Biochemist: The starting design is an antibody Fv against a NIPSNAP protein from Gracilibacillus orientalis.

Target: MIYRRKMYNVDPSILDDFNEHFNKTLLPTQLKYGSRLVGRWMTKKDNGIMEIFAIWEYDNYENYEIIENKVKSDEEHVKRVQNWHKKNGWKRKTQRNIL

Starting design: VH: EVKLHQSGAELVNPGASVKISCKAPGYTFKNKLMEWVKQRPGHGLEWIGEIHINYGVTNYNEKFKDKATFTADTSSNTAYMQLSSLTSDDSAVYYCAKSTFGYWGQGTTVTVSS VL: DIELTQSPSSMYASLGERVTITCKASQDLEMFLNWFQQKPGKSPKTLIYHASALNDGVPSRFSGSGSGQDYSLIISSLEFEDMGIYYCLQGEDDLDTFGGGTKLELK

Backbone model:
Amino acid sequence: MIYRRKMYNVDPSILDDFNEHFNKTLLPTQLKYGSRLVGRWMTKKDNGIMEIFAIWEYDNYENYEIIENKVKSDEEHVKRVQNWHKKNGWKRKTQRNIL
Amino acid sequence: EVKLHQSGAELVNPGASVKISCKAPGYTFKNKLMEWVKQRPGHGLEWIGEIHINYGVTNYNEKFKDKATFTADTSSNTAYMQLSSLTSDDSAVYYCAKSTFGYWGQGTTVTVSS
Amino acid sequence: DIELTQSPSSMYASLGERVTITCKASQDLEMFLNWFQQKPGKSPKTLIYHASALNDGVPSRFSGSGSGQDYSLIISSLEFEDMGIYYCLQGEDDLDTFGGGTKLELK
Repeated sequence: MIYRRKMYNVDPSILDDFNEHFNKTLLPTQLKYGSRLVGRWMTKKDNGIMEIFAIWEYDNYENYEIIENKVKSDEEHVKRVQNWHKKNGWKRKTQRNIL
Repeated sequence: EVKLHQSGAELVNPGASVKISCKAPGYTFKNKLMEWVKQRPGHGLEWIGEIHINYGVTNYNEKFKDKATFTADTSSNTAYMQLSSLTSDDSAVYYCAKSTFGYWGQGTTVTVSS
Repeated sequence: DIELTQSPSSMYASLGERVTITCKASQDLEMFLNWFQQKPGKSPKTLIYHASALNDGVPSRFSGSGSGQDYSLIISSLEFEDMGIYYCLQGEDDLDTFGGGTKLELK
């Protein structure tokens, strides 16, 4: 088992839009190709910015790479992500870790 | 058609400070993040840092943390950048930008006299 | 920090020529790579966002491609108005990084 942590620093003004994007676009596509969500958490930082992090589970690193390649090749998914970034901003604020 | 308006050109003495403004029209932007960029003549673009206008939270490029100071006025949707202890290396065009560089200001030329 | 290597630093091309400008990152950008055009005396303009999406009002002769660490901006048939300096920008981490720029001039 390997775990991938994704962390986001999210402006509160787009928090609802980001959570909707996760629930309607990001999560369904990840589940479709075999990623497993361990959990997703939110905390308010002292400066008022929202920190969101998710932990994903995979059988092994090869399985993670196969799934990631399938996600990147899903043209409808990529278009949905691009449209969301166009509407809400193009900048991503992510830290990625393999645990 | 969304444009950011920056304050006018500045001619300043070495060692002085200058404050540049950048105003976004209305509240059509949900994302309140404002970026600042430097461009010296004959050089490329350099990211200085960013400010969240509503929260005053700043993130600076380490190169500029002792040079630039960001502030904002939420009521006027205006961001400010103060440059301190000016030298000839600070002579440049300075841009503000929003929505991850989708919208740019017209630039503010700062000239530090010798 | 993420490093961006943009190539070439300058080039000459003829009208109608296909032009390719590359941007190589020190780590996977997960498609968070933008392309900008800057004409003399003007603010930069966004051409491409999220590696391959064309910004509004940008001519269809511009396209972006790539993934992971390797990205390209392509002008399918060069026009006179395309002269200027092109920059890539990564937005994968908390620190933005511009490429060094590519000056495109008429032959």

How does it sit?

Structural biologist: None of these binders has been made or assayed; structures and outcomes alike are predictions. Numbering is sequential along each chain, with HC and LC marking heavy and light chain residues. Unprefixed residues are the target's.

HC E35, HC E50 and LC D96 form salt bridges with K91, in a basic target loop, while HC T100 hydrogen-bonds to the neighbouring W90 backbone. LC CDR2 lies against helical Q82 and K86, and HC CDR2 covers D11, P12, N47 and I49.

Biochemist: Each trial is compared with the incumbent, the best design so far. Does LC D28->E improve binding?

Structural biologist: No, predicted binding stays about the same. The longer CDR1 acid keeps the salt bridge to K72 but loses a backbone hydrogen bond to R96. The start remains the incumbent.

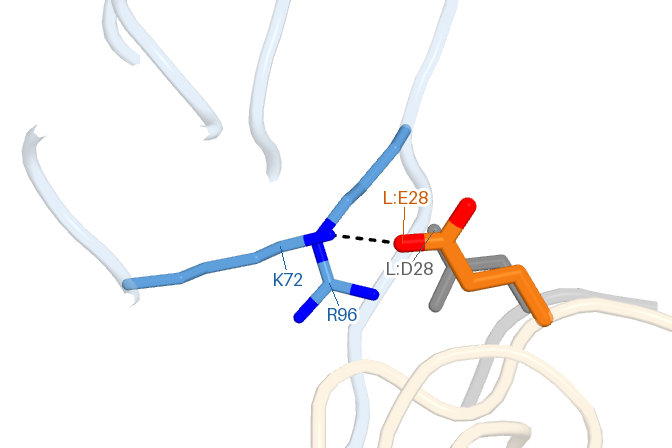
LC D28->E near K72 and R96, with the old side chain gray, the new one orange and target residues blue. Throughout, dashed lines are the polar contacts of just the one model drawn; the text goes by what most predictions agree on, which may be fewer bonds.

Biochemist: Does LC E92->D with LC D93->W hurt binding?

Structural biologist: No, it's essentially neutral in the prediction. In CDR3, the shortened acid trades salt bridges with R92 and R96 for one with K93, which HC E50 relinquishes. The tryptophan reaches M7, Y8, N9 and Q95, where aspartate only grazed the basic loop. Gains and losses may cancel.

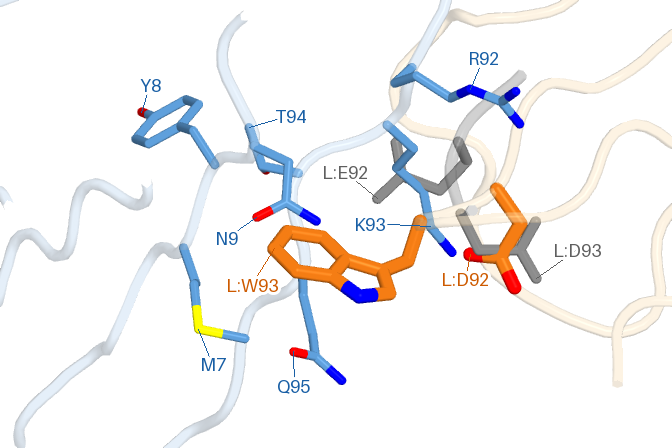
LC D93->W and LC E92->D near target M7 to N9 and R92 to Q95.

Biochemist: After LC A53->Q and LC E92->S, does it bind more or less avidly?

Structural biologist: Far less avidly, the prediction suggests. The CDR2 alanine rested against Q82, and the glutamate paired with R92 and R96. The variant cannot be placed reliably, so there are no new contacts to explain the drop.

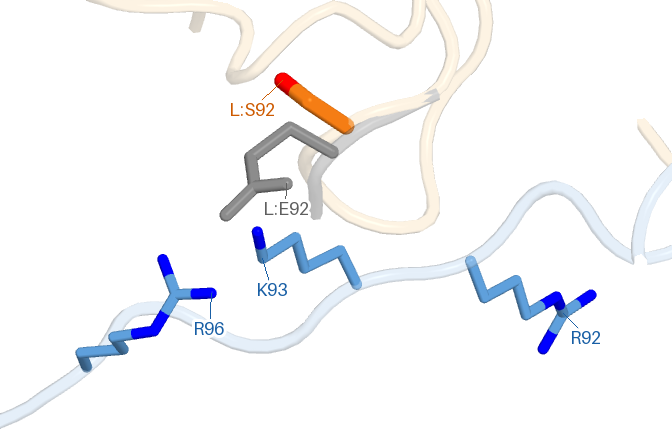
LC E92->S near target R92, K93 and R96.

Biochemist: Is LC N34->M a gain or a loss?

Structural biologist: Seemingly neither; a computed wash. Methionine settles against W90, which the CDR1 asparagine only brushed, but the added contact brings no evident benefit.

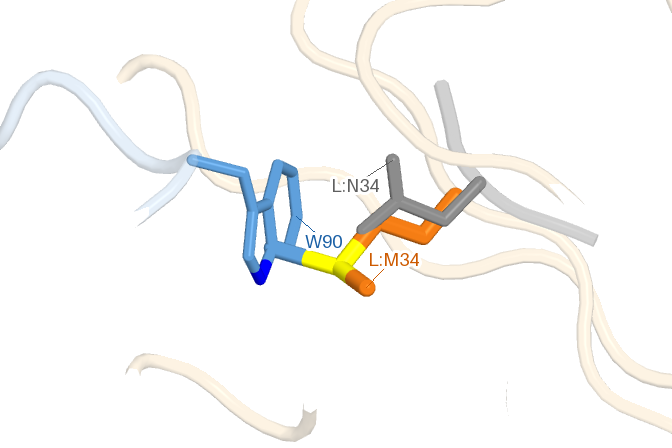
LC N34->M near target W90.

Biochemist: How would you classify binding after HC S99->V with LC Y49->A?

Structural biologist: Unchanged, as modelled. The framework tyrosine lay against Q82, K86 and W90, while the CDR3 serine skimmed G89 and W90. Neither replacement holds a contact, and HC T100 loses its hydrogen bond. The contacts don't explain why this is tolerated.

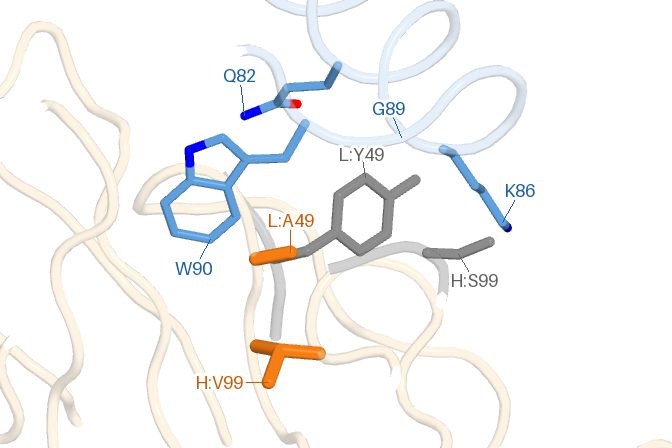
LC Y49->A and HC S99->V near target Q82, K86, G89 and W90.

Biochemist: Does LC N55->H make it bind better?

Structural biologist: No, expected binding is about the same. The CDR2 asparagine leaned on W90 and histidine doesn't, suggesting that contact is dispensable.

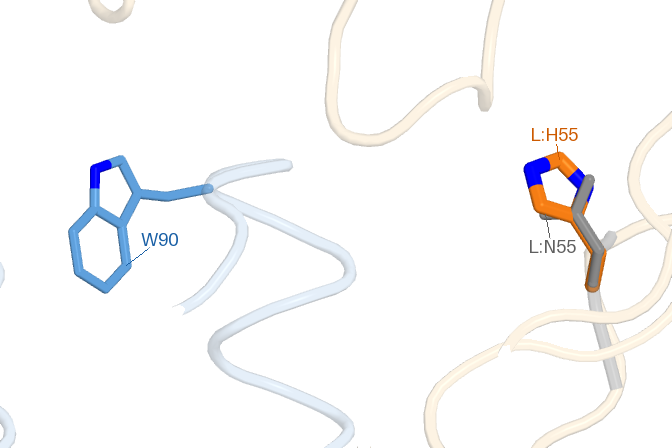
LC N55->H near target W90.

Biochemist: Before I order HC V57->Q with LC A53->H, does it hurt?

Structural biologist: Yes, predicted binding suffers badly. These CDR2 positions held compact nonpolar residues, valine against N47 and I49, alanine against Q82. Larger polar groups may fit poorly, but no trustworthy arrangement emerges to show it.

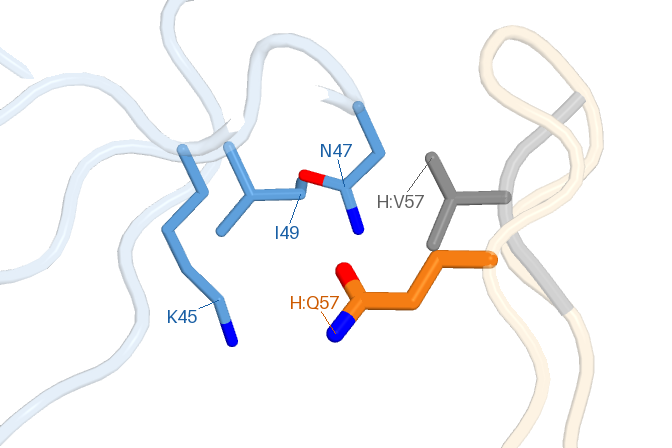
HC V57->Q near target K45, N47 and I49.

Biochemist: With LC Y49->E, LC A53->S and LC E92->L, is binding tighter or weaker?

Structural biologist: Weaker, by the prediction. Serine still meets Q82, but glutamate gives up tyrosine's packing and scarcely reaches K86. Leucine touches R92 but cannot form the old salt bridges, and HC T100 loses its bond to W90. No swap can be blamed individually.

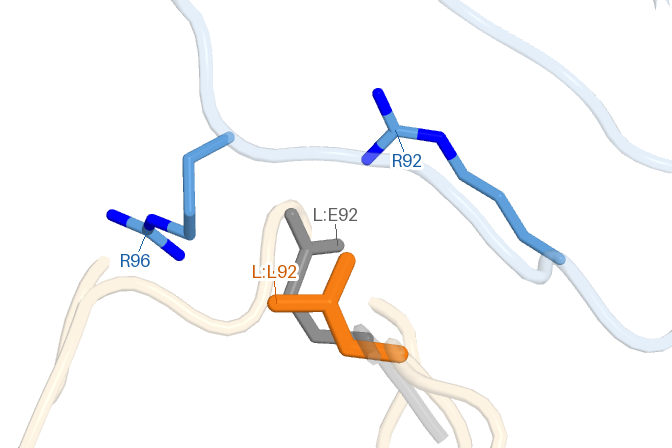
LC E92->L near target R92 and R96.

Biochemist: Would you call HC T100->V, LC Y49->E and LC D93->E a gain or a loss?

Structural biologist: A predicted loss. Valine keeps the K91 contact but lacks the hydroxyl to bond with the W90 backbone. LC E49 again sheds tyrosine's packing, LC E93 stays peripheral, and LC E92 loses R96. Both trials containing LC E49 fare worse, so acid may be unwelcome there.

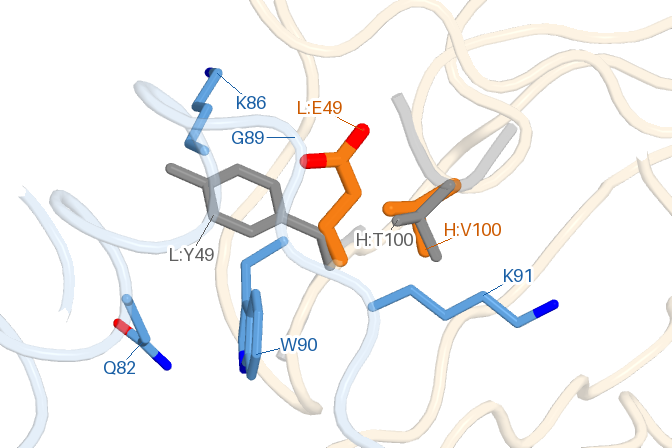
HC T100->V and LC Y49->E near target Q82, K86 and G89 to K91.

Biochemist: Is binding increased, decreased or unchanged by HC S99->G with LC L95->P?

Structural biologist: Computed to be unchanged. Glycine drops serine's faint contacts, and the light chain CDR3 position engages the target neither before nor after. Some contacts with R96 lapse without apparent cost. The start is still the incumbent.

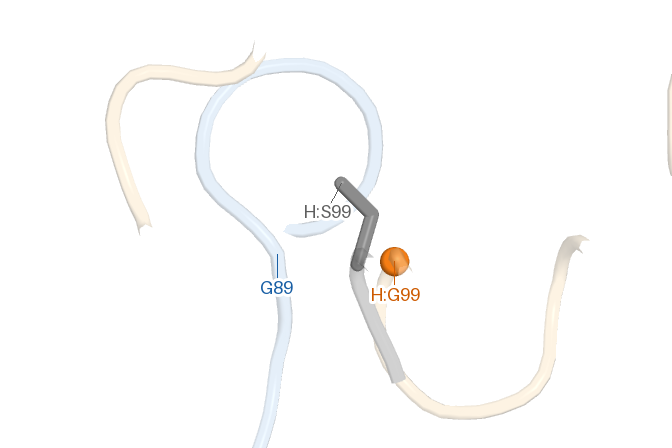
HC S99->G near target G89.

Biochemist: Do LC D28->W, LC F32->N and LC A53->D improve binding?

Structural biologist: No, it is predicted to bind far worse. The swaps remove the acid paired with K72, the CDR1 ring against H85 and R92, and the alanine beside Q82. Without a dependable model of this complex, the cause stays open.

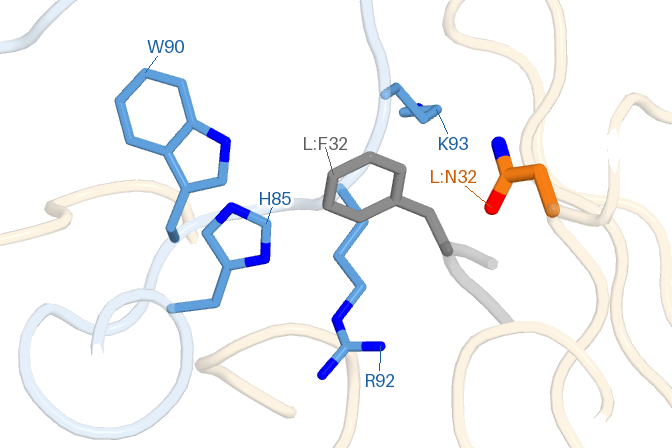
LC F32->N near target H85, W90, R92 and K93.

Biochemist: Would HC Y55->L with HC T100->N harm binding?

Structural biologist: No, it's predicted to help, and this becomes the incumbent. In CDR2, tyrosine met only P12, whereas leucine also reaches G48 and I49, plausibly suiting that nonpolar patch. In CDR3, asparagine preserves the W90 backbone bond and adds packing against G89. HC N31 and HC K32 gain hydrogen bonds to G89 and D11, respectively. The credit cannot be divided between the swaps.

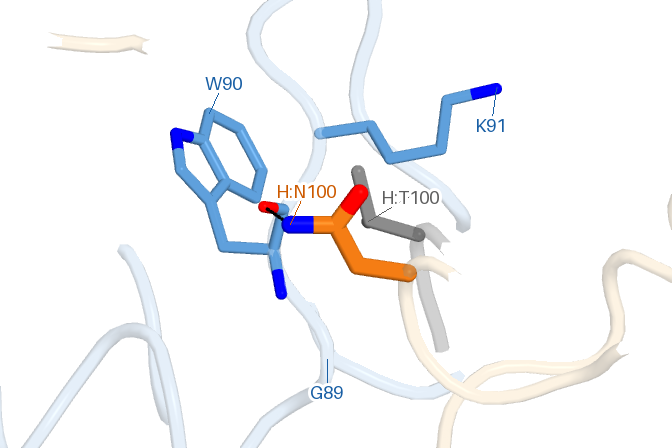
HC T100->N near target G89, W90 and K91.

Biochemist: After LC D28->Y, does it bind more or less avidly?

Structural biologist: Apparently neither; modelled binding looks unchanged. In this incumbent the aspartate hardly reaches K72, and tyrosine finds no lasting partner, so little seems at stake.

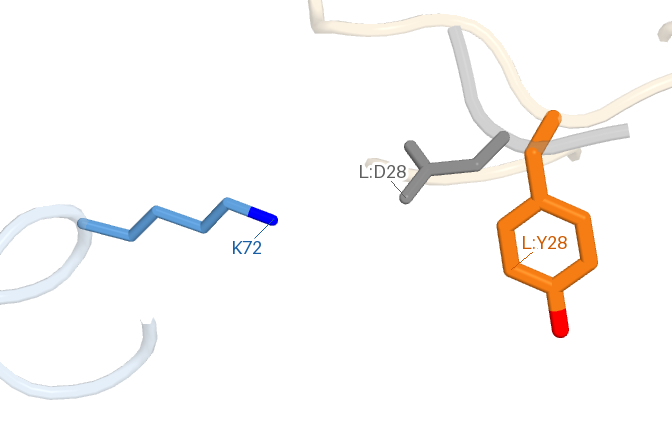
LC D28->Y near target K72.

Biochemist: In your view, is HC L33->W a gain or a loss?

Structural biologist: Seemingly a gain in predicted binding, and it joins the incumbent. The CDR1 leucine had no stable contact, while tryptophan lies against D11 and I49. Its larger ring probably spans a gap, though LC H50 loses its packing against H85.

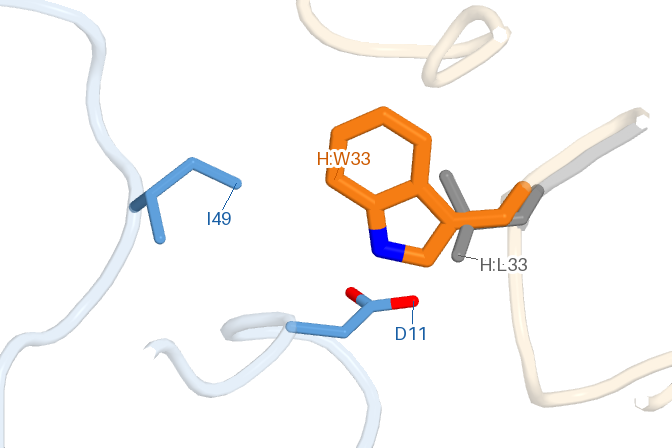
HC L33->W near target D11 and I49.

Biochemist: Classify binding after HC V57->M with HC N100->W.

Structural biologist: Decreased, as computed, so neither is kept. Methionine retains valine's contacts with N47 and I49. Tryptophan merely skirts the basic loop, losing asparagine's packing and its hydrogen bond, which in this incumbent goes to the K91 backbone. The ring may be too bulky, although its effect isn't isolated.

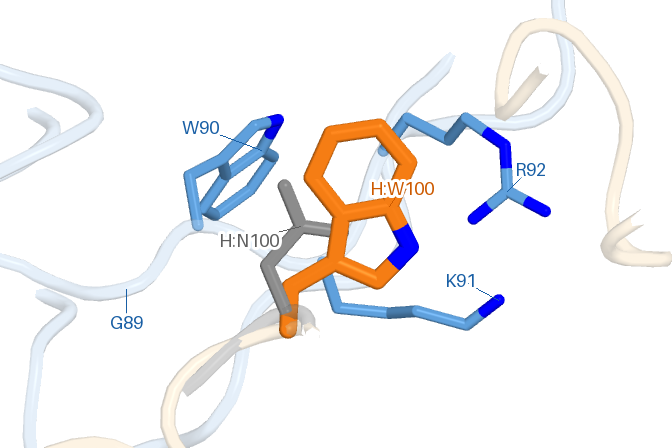
HC N100->W near target G89 to R92.

Biochemist: Does LC E92->Y strengthen binding?

Structural biologist: No, the prediction stays about level, and the incumbent stands. A salt bridge to R96 gives way to packing against R92 and a hydrogen bond to N97, apparently an even trade.

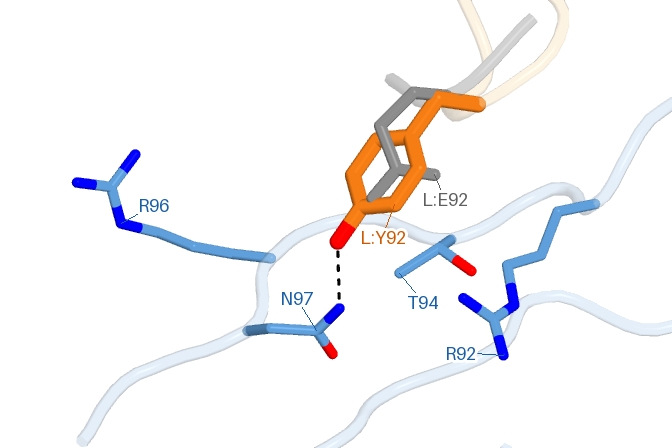
LC E92->Y near target R92, T94, R96 and N97.

Biochemist: Does combining HC H52->N, HC S99->N and LC E92->Y hurt?

Structural biologist: No, it's expected to help, and all three are kept. HC N52 preserves histidine's hydrogen bond to D11 with less bulk. HC N99 bonds to the K86 backbone and sits against G89, which serine only grazed. Tyrosine again exchanges the R96 salt bridge for contact with R92. Since that swap alone is neutral, the gain probably needs one or both asparagines.

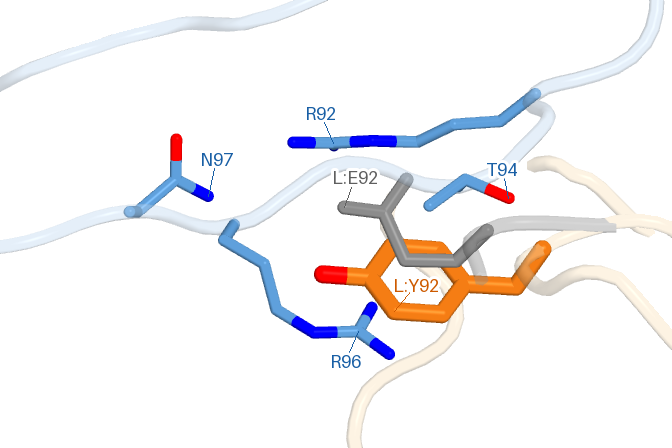
LC E92->Y in the combined variant, near target R92, T94, R96 and N97.

Biochemist: Which design is best overall?

Structural biologist: This incumbent, predicted to bind far better than the start. It carries HC L33->W, HC H52->N, HC Y55->L, HC S99->N, HC T100->N and LC E92->Y.

Final design: VH: EVKLHQSGAELVNPGASVKISCKAPGYTFKNKWMEWVKQRPGHGLEWIGEININLGVTNYNEKFKDKATFTADTSSNTAYMQLSSLTSDDSAVYYCAKNNFGYWGQGTTVTVSS VL: DIELTQSPSSMYASLGERVTITCKASQDLEMFLNWFQQKPGKSPKTLIYHASALNDGVPSRFSGSGSGQDYSLIISSLEFEDMGIYYCLQGYDDLDTFGGGTKLELK

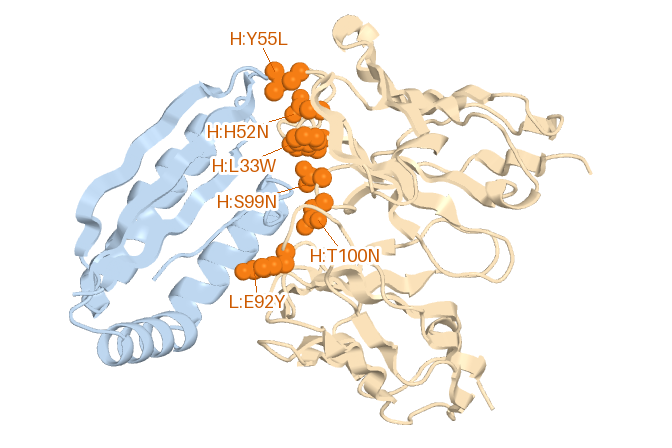
The whole final complex, with the target pale blue, the binder pale orange and side chains differing from the start as orange spheres.

Biochemist: So what does this target want from a binder?

Structural biologist: The predictions favor acids facing its lysines: HC E35, HC E50 and LC D96 around K91, and LC D56 at K86. HC K30 supplies the opposite charge for D17. These pairings appear in both starting and final designs, though no trial swaps them.

Beside G89 to K91, they favor modest polar side chains that can hydrogen-bond to target backbone, as HC N99 and HC N100 do. The other patch seems to suit aliphatic HC L55 against P12 and I49, with a hydrogen-bonding residue such as HC N52 at D11. The large aromatic HC W33 is the only swap predicted to help on its own, though its contacts don't persist in the final model. LC F32 and LC Y92 lay rings against R92, and acid at the latter position appears optional.

The predictions also favor keeping LC A53 small beside Q82, since every severe loss includes a larger residue there. They discourage glutamate in place of LC Y49, and valine or tryptophan in place of HC N100. Each of these cautions is an inference from swaps made in combination.